Side-chain replacements in a minibinder against a Lacticaseibacillus polysaccharide biosynthesis protein

The target is a polysaccharide biosynthesis protein from Lacticaseibacillus, or possibly one domain of it: MKEKSLYLSREKHIVDQYADDRRYREEVSFKYWFRSVEKNCPWVHKIYLVTNGQIPEWLNTDNPKLSVVLHSQILGKEVLPTFNSNAIEMGIGRIPGLSENFVLFNDDMYVIHQTNINFFFENGLPKDEFILYPSIPQDDFDHIMFNNLILVNNSSEVQGYKRRNFLKLFNWKYGVKLVWQFFAMMLPGISGFRNPHVPISYKKSQFLDISKRFQKDFKETETHRFRNNKDISNWFVRYMRLLSGQFVSRSPKNAEYLSIDKNALTLLEKFFKHKKVKLLCLNDDELDVPNNVLIGVNDFFQKQFPHKSSFEV

The starting design is a minibinder of 67 residues: SKLIKELKSLLESAQKKDDPTSVFIALIIQLIIVDAYDDNDEEPDEEEEKEIDKIWNSLLLKFIRLT

Predicted complex (target, then binder):
């Protein structure tokens, strides 16, 4: 408590210079995530909320479909506390009671239209897209993506991946992206993957197998209490699964990405009208968003999801 | 929907030919059908997806064999 007060005092001096913009900023409520999943994913038996112990006061922790998972349950005490999502991701396969088939969500990833389990898994295999896309470095996040790619390109799974995955690489569901795919496959290694901002389906056994095979890299990332340019991410496990062919192809057109800006409400209306759009990532990282846009987005979500979920008191 | 039906008819016609140009045209028609579903805010149901998979995979392997 006292340490937070001292830290805020230093941040308050900087924030006071910019306070007019940030003090009025509305945020999209996390309750709509639960409402979207309850409405559109009736097949879900269990939600694991991974947290440092802080939870919203409205959250119904007595719901048997909800388990709050502390960082200490999946990471060693020597690396805690942590503020590094990459470190936390290294431990998600160790969640107590986690089923073999699980879907990893971030809190900005909504399910906006009804799904069944076959949207995420088919015949016991995760659904995903295998689309290659060259990585062009632009920010610090790209260090982590290149760390993932270095491990990928040095793995045994990269050998023969084109033959192993031929029908999944040239899948009709990818549409015009097949033109780009063809050229990307000509490169002498994997230049990158298309990384849709979507929930990722995993198999727990495969996640754990990869974490054991690459335990040095996983453990190093776990030690970084803040994001580090030497981190890897859960995307590495996704890439290894794609290379292995242990997945079923899904159309990239079922997911949309949206930054909260002046056009957000127009795009939200469009995506909610298009029943094919099942997944929506709503990026709230723009700094100069007018507060009325954020209020409008919350009002839109309230209109789409007006009823409390069973996860709300 | 009317366009999709017409495109499926063209696809059936192209599928009957064994020259590489006709097989390539059939692959392109199938991609156009996929785009037409998107334009109509439609998705193939599970039975339609299986049929598309069957046609696509057959044409793709046939094209590779012929070239």
């Amino acid at each position: 408590m006292k340490e937070k007060s001292l830290y805020l005092s230093r941040e308050k001096h900087i924030v006071d210079q910019y306070a007019d913009d940030r003090r009025y900023r509305e945020e999209v409520s996390f309750k709509y995530w639960f409402r979207s999943v309850e409405k559109n994913c009736p097949w879900v038996h269990k939600i694991y909320l991974v947290t440092n112990g802080q939870i919203p006061e409205w959250l119904n922790t007595d719901n048997p479909k909800l388990s709050v998972v502390l960082h200490s349950q999946i990471l060693g005490k020597e690396v805690l506390p942590t503020f590094n999502s990459n470190a936390i991701e290294m431990g998600i396969g160790r969640i107590p009671g986690l089923s073999e088939n699980f879907v990893l969500f971030n809190d900005d990833m909504y399910v906006i239209h009804q799904t069944n389990i076959n949207f995420f898994f088919e015949n016991g295999l995760p659904k995903d897209e295998f689309i290659l896309y060259p990585s062009i470095p632009q920010d610090d996040f790209d260090h982590i993506m290149f760390n993932n790619l270095i491990l990928v390109n040095n793995s045994s799974e990269v050998q023969g991946y084109k033959r192993r995955n031929f029908l999944k690489l040239f899948n009709w569901k990818y549409g015009v992206k097949l033109v780009w795919q063809f050229f990307a496959m000509m490169l002498p290694g994997i230049s990158g993957f298309r990384n849709p901002h979507v929930p990722i389906s995993y198999k727990k056994s495969q996640f754990l197998d990869i974490s054991k095979r690459f335990q040095k890299d996983f453990k190093e990332t776990e030690t970084h209490r803040f994001r580090n340019n030497k981190d890897i991410s859960n995307w590495f496990v996704r890439y290894m699964r794609l290379l292995s062919g242990q997945f079923v192809s899904r159309s990239p057109k079922n997911a949309e990405y949206l930054s909260i800006d002046k056009n957000a409400l127009t795009l939200l209306e469009k995506f909610f009208k298009h029943k094919k759009v099942k997944l929506l990532c709503l990026n709230d990282d723009e700094l100069d968003v007018p507060n009325n846009v954020l209020i409008g987005v919350n009002d839109f979500f309230q209109k789409q999801f007006p009823h409390k979920s069973s996860f709300e008191v | 929907s009317k366009l999709i039906k017409e495109l499926k008819s063209l696809l059936e016609s192209a599928q009957k030919k064994d020259d590489p140009t006709s097989v390539f045209i059939a692959l392109i028609i199938q991609l156009i059908i996929v785009d037409a579903y998107d334009d109509n805010d439609e998705e193939p149901d599970e039975e339609e997806e299986k049929e598309i998979d069957k046609i696509w995979n057959s044409l793709l392997l046939k094209f590779i064999r012929l070239t």

The site on the target combines nonpolar side chains, including Phe166, Phe170, Trp172 and Leu178, with a basic patch around Lys253, His274 and Lys276. At the start, the binder's second and third helices meet around target Trp172, while acidic residues in the second helix and the following loop face the basic patch. All structures and binding outcomes described here come from a structure prediction model, and none has been measured.

1. The first candidate carries E43G, in the loop between the binder's second and third helices, and its predicted affinity is higher than that of the start. Glu43 hydrogen-bonds to target Asn254 and rests against Lys276, whereas glycine makes a backbone hydrogen bond to Lys276. Glycine can adopt backbone angles that most residues avoid, so it may let the loop settle more comfortably against the target. This candidate becomes the running best.

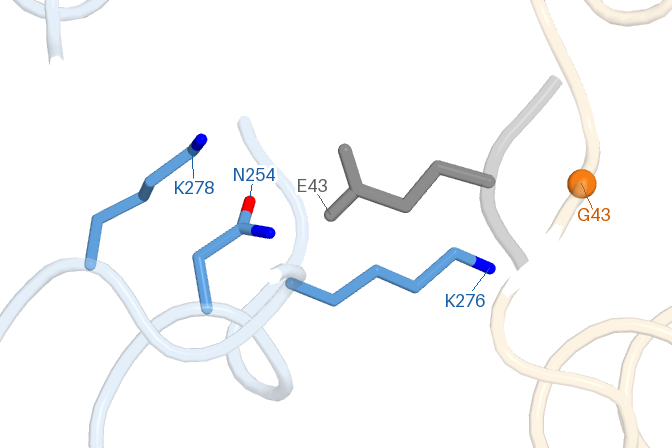
E43G beside target Asn254, Lys276 and Lys278, with the old side chain in gray, the new residue in orange and the target's residues in blue. Each close-up shows one of several predicted models, with close polar atoms joined by dashes; the text follows the consensus of the predictions, so the two can differ.

2. With N57M, in the binder's third helix, predicted binding is much stronger. Both side chains touch target Leu167, but contacts change elsewhere: binder Phe24 and Leu27 now reach target Phe182, and binder Leu31 meets target Gly175, although binder Asp38 loses its salt bridge to Lys253. Methionine is less polar than asparagine and better suited to a helix, which may help the helices seat on the nonpolar surface. The replacement is carried forward.

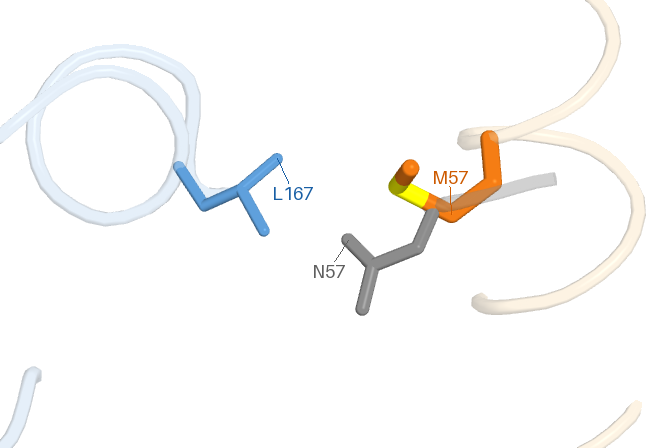
N57M and target Leu167.

3. F24D, in the binder's second helix, is predicted to be very harmful. Phe24 lies against target Phe182, while aspartate finds no lasting partner, and binder Leu27 also leaves that ring. Farther away, the salt bridge from binder Asp39 to target Lys253 disappears. A small charged group is probably a poor match for an aromatic surface, and the running best keeps Phe24.

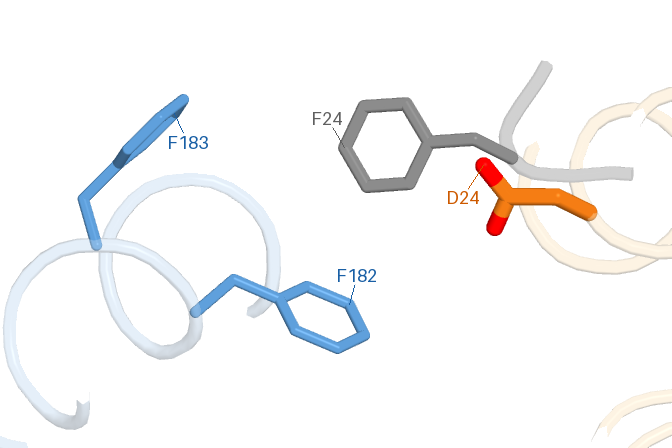
F24D with target Phe182 and Phe183.

4. Returning to the third helix, M57F is predicted to be harmless, with affinity about unchanged. Methionine touches target Leu167, and phenylalanine makes no consistent target contact. Since that contact appears dispensable, the earlier gain at this position may owe more to replacing asparagine with a nonpolar residue than to any particular fit against Leu167. Met57 stays.

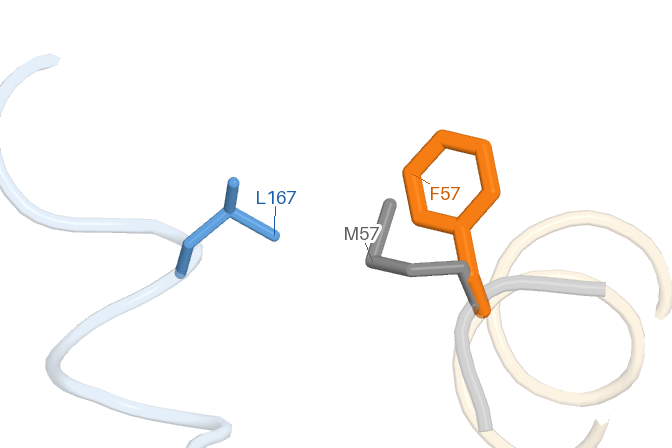
M57F and target Leu167.

5. The next candidate has D41N in the binder's loop, and its predicted affinity is much lower. Asp41 sits against target His274 and Lys275 and hydrogen-bonds to the backbone of Lys275 and Lys276. Asparagine retains only the contact with His274, and binder Leu27 and Phe63 both part from target Phe182. The two side chains are nearly the same size, so the likely difference is that a carboxylate is better at accepting hydrogen bonds from neighboring backbone NH groups. Asp41 is retained.

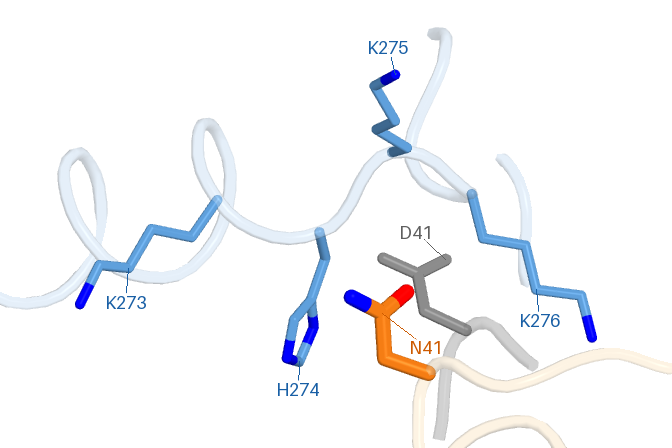
D41N beside target Lys273, His274, Lys275 and Lys276.

6. D38S in the second helix is paired with L60V in the third, and predicted binding is much weaker. Serine still touches target Lys253 but lacks the salt bridge to Lys276 and the backbone hydrogen bond to His274 that Asp38 makes. Valine, shorter than leucine, reaches target Phe166 but no longer Phe170. Either the lost charge pairing or the reduced nonpolar contact could be responsible, and this candidate cannot separate them. Neither replacement is kept.

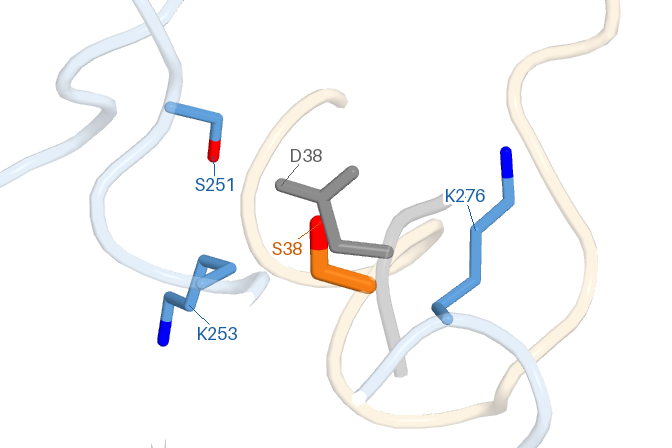
D38S with target Ser251, Lys253 and Lys276.

7. For D35F, in the binder's second helix, predicted affinity is far lower. Asp35 fits against target Gly175 and Val176 and hydrogen-bonds to the backbone of Val176. Phenylalanine holds no stable contact, and the binder shifts on the target. New salt bridges form at the basic patch, but binder Phe24 and Leu27 come away from target Phe182. The bulky ring probably cannot occupy a spot suited to a small hydrogen-bond acceptor. The running best is unchanged.

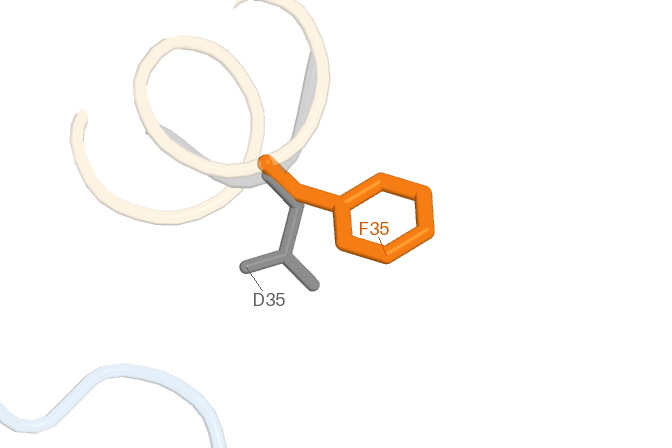
D35F, with the old binder laid onto the new pose and no target residue close enough to be drawn.

8. Together, D53P and W56Y in the third helix are predicted to be very harmful. Proline touches target Trp172 without the hydrogen bond that Asp53 provides. Tyrosine preserves the contacts of Trp56 with target Phe170, Trp172 and Leu178, including the hydrogen bond to the Phe170 backbone. Elsewhere, binder Leu31 loses contact with Trp172. Proline is a plausible cause because it tends to distort helices, but the smaller ring at position 56 may also contribute. Both replacements are dropped.

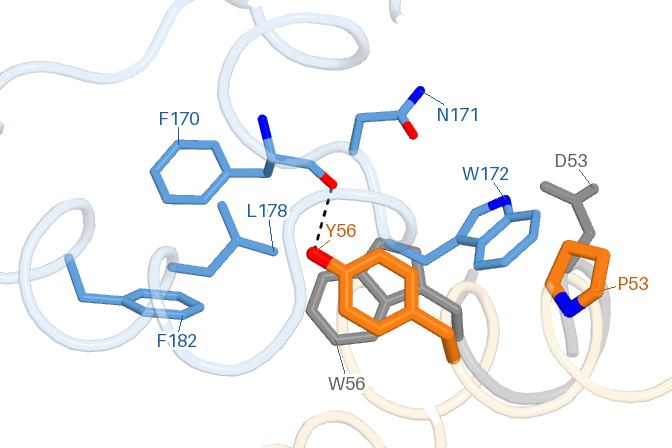
D53P and W56Y among target Phe170, Asn171, Trp172, Leu178 and Phe182.

9. Together, I28Y in the second helix and G43N in the loop are predicted to be helpful. Tyrosine lies against target Val179, as isoleucine does, and asparagine hydrogen-bonds to target Lys276 in place of glycine's backbone bond. Binder Glu42 gains a backbone hydrogen bond to Lys276, while binder Val34 and Asp53 add close contacts with target Lys173 and Trp172, respectively. Asparagine, like glycine, is common in turns and may suit this loop, but the gain cannot be assigned to either replacement alone. Both enter the running best.

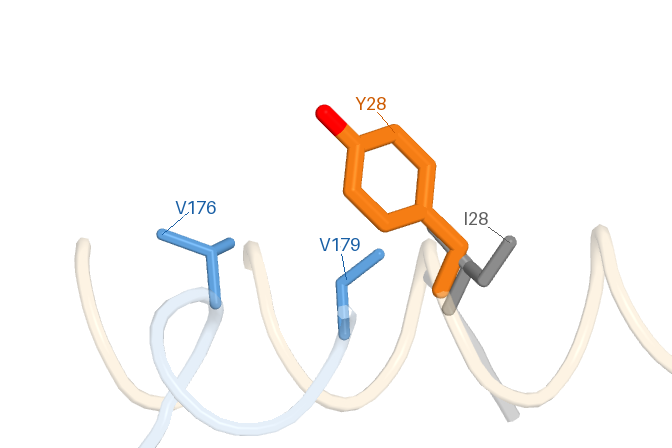
I28Y with target Val176 and Val179.

10. Predicted binding is much weaker with L31N, in the second helix. Leu31 nestles among target Trp172, Gly175, Val176 and Leu178. With asparagine, the model cannot place the binder reliably, so there are no new contacts to compare. A reasonable inference is that burying a polar amide in this nonpolar spot is costly. Leu31 remains.

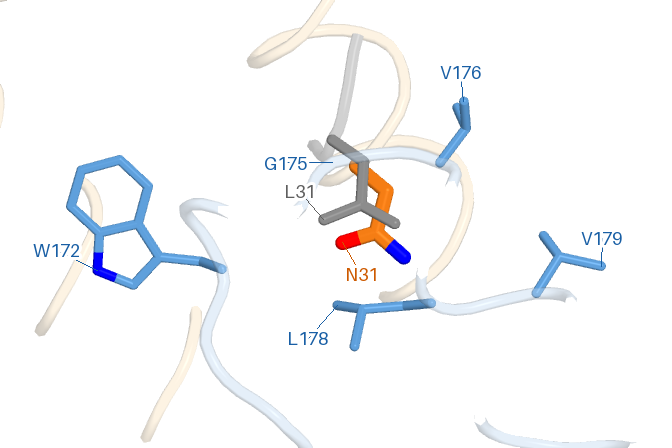
L31N among target Trp172, Gly175, Val176, Leu178 and Val179.

11. I52V shortens a side chain in the third helix by one carbon, and predicted affinity is much lower. Both residues touch target Trp172, so the local contacts do not explain the size of the effect. Elsewhere, binder Glu49 gains a salt bridge to target Lys173, but binder Leu27 leaves Phe182, Asp39 loses its salt bridge to Lys253, and Asp41 loses its hydrogen bond to His274. A looser fit at Trp172 may spread across the interface. The running best keeps Ile52.

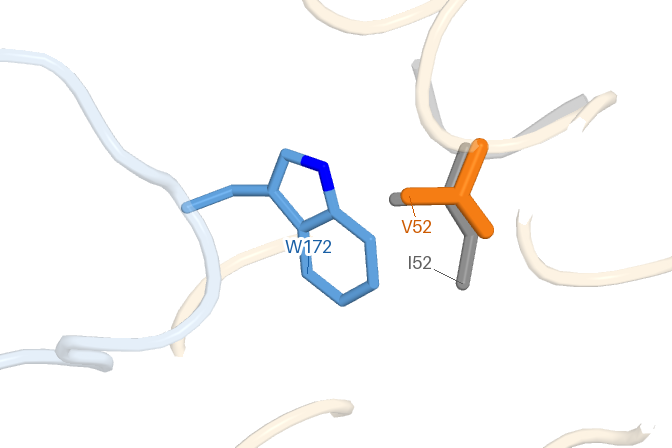
I52V and target Trp172.

12. D53A, at the next position in that helix, is predicted to be harmful. Asp53 both touches target Trp172 and hydrogen-bonds to it, whereas alanine only grazes it. Alanine generally favors helices, so the cost probably comes from the lost interaction with the tryptophan, whose ring NH offers a partner for a carboxylate. Asp53 stays.

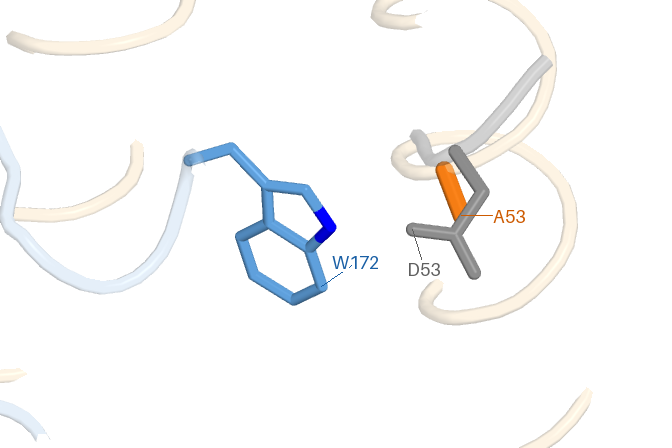
D53A and target Trp172.

13. A candidate with L27Q, in the second helix, has much weaker predicted binding. Leu27 rests on target Phe182, and the glutamine version yields no dependable bound arrangement. As at position 24, a polar side chain seems ill suited to covering this aromatic ring. The replacement is not carried forward.

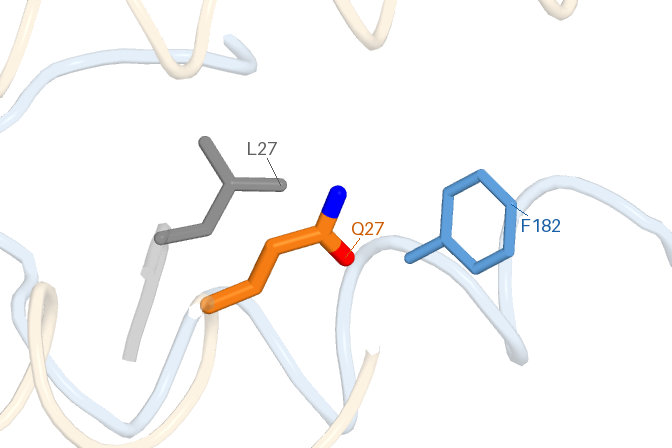
L27Q and target Phe182.

14. Combining L27K in the second helix with D53H in the third is predicted to be very harmful. The original residues contact target Phe182 and Trp172, respectively, and the new complex is too uncertain for its contacts to be read. Other replacements at each position lower predicted affinity on their own, so either or both may be responsible here. The running best stands.

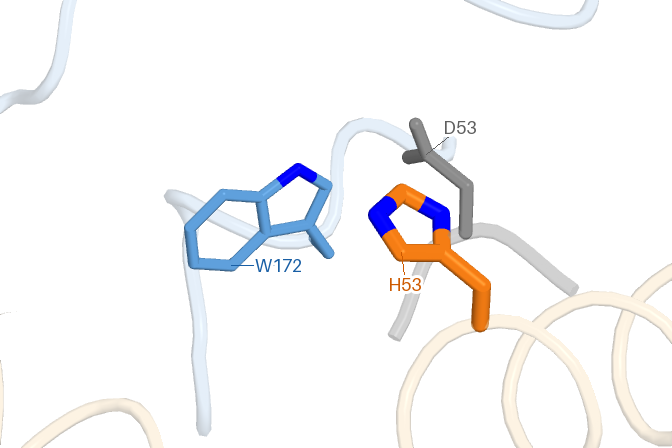
D53H and target Trp172.

15. When Y28L in the second helix accompanies D53A in the third, predicted affinity is lower. Leucine only brushes target Val179, where tyrosine sits closely, and alanine again scarcely reaches target Trp172. Binder Asp38 also loses close contact with target Lys276, and binder Asp41 its hydrogen bond to His274. D53A alone gives a broadly similar outcome, so there is no clear evidence of an added cost from Y28L. Neither is kept.

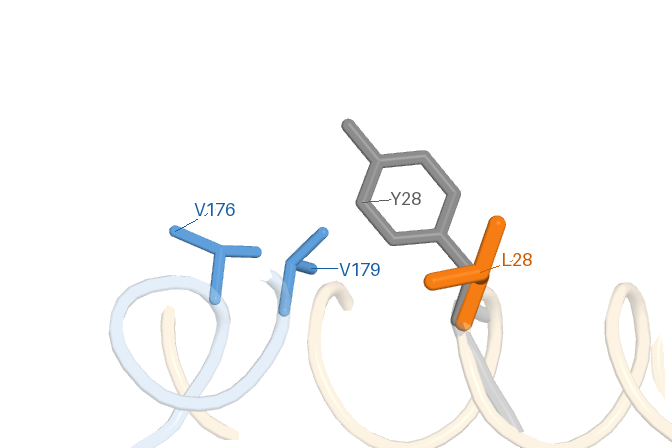
Y28L with target Val176 and Val179.

The best design overall is candidate 9, which differs from the start by I28Y, E43N and N57M. Its predicted binding is much stronger than that of the start, and its interface is modelled with confidence.

Its sequence is: SKLIKELKSLLESAQKKDDPTSVFIALYIQLIIVDAYDDNDENPDEEEEKEIDKIWMSLLLKFIRLT

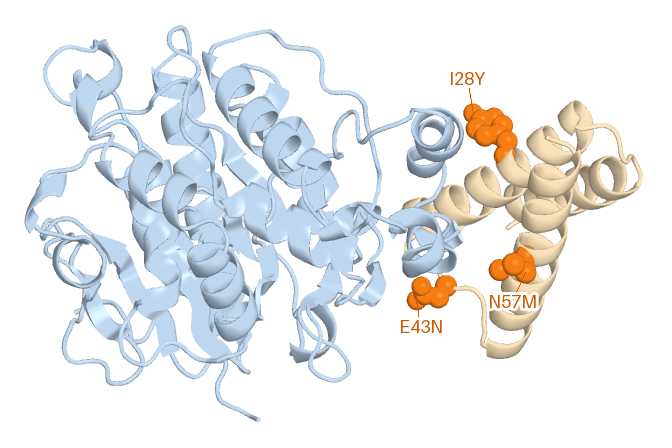
The whole final complex, with the target in pale blue, the binder in pale orange and the side chains that differ from the start as orange spheres.

For this target, the predictions favor a binder that covers the aromatic surface with sizeable nonpolar side chains. Binder Leu31 and Ile52 meet target Trp172, and binder Phe24 and Leu27 meet target Phe182. Binder Trp56, Leu60, Phe63 and Ile64 extend that cover, although their separate contributions are untested. Position 57 does about equally well with methionine or phenylalanine, and the best design pairs tyrosine at 28 with asparagine at 43.

The predictions also favor aspartates at specific binder positions: 35 and 41 for hydrogen bonds to the target's backbone, 53 for the bond to Trp172, and probably 38 for the salt bridge to Lys276. They argue against polar residues at 24, 27 and 31, a bulky ring at 35, and asparagine at 57. Even conservative replacements deserve caution, since D41N and I52V each bring a large loss in predicted affinity.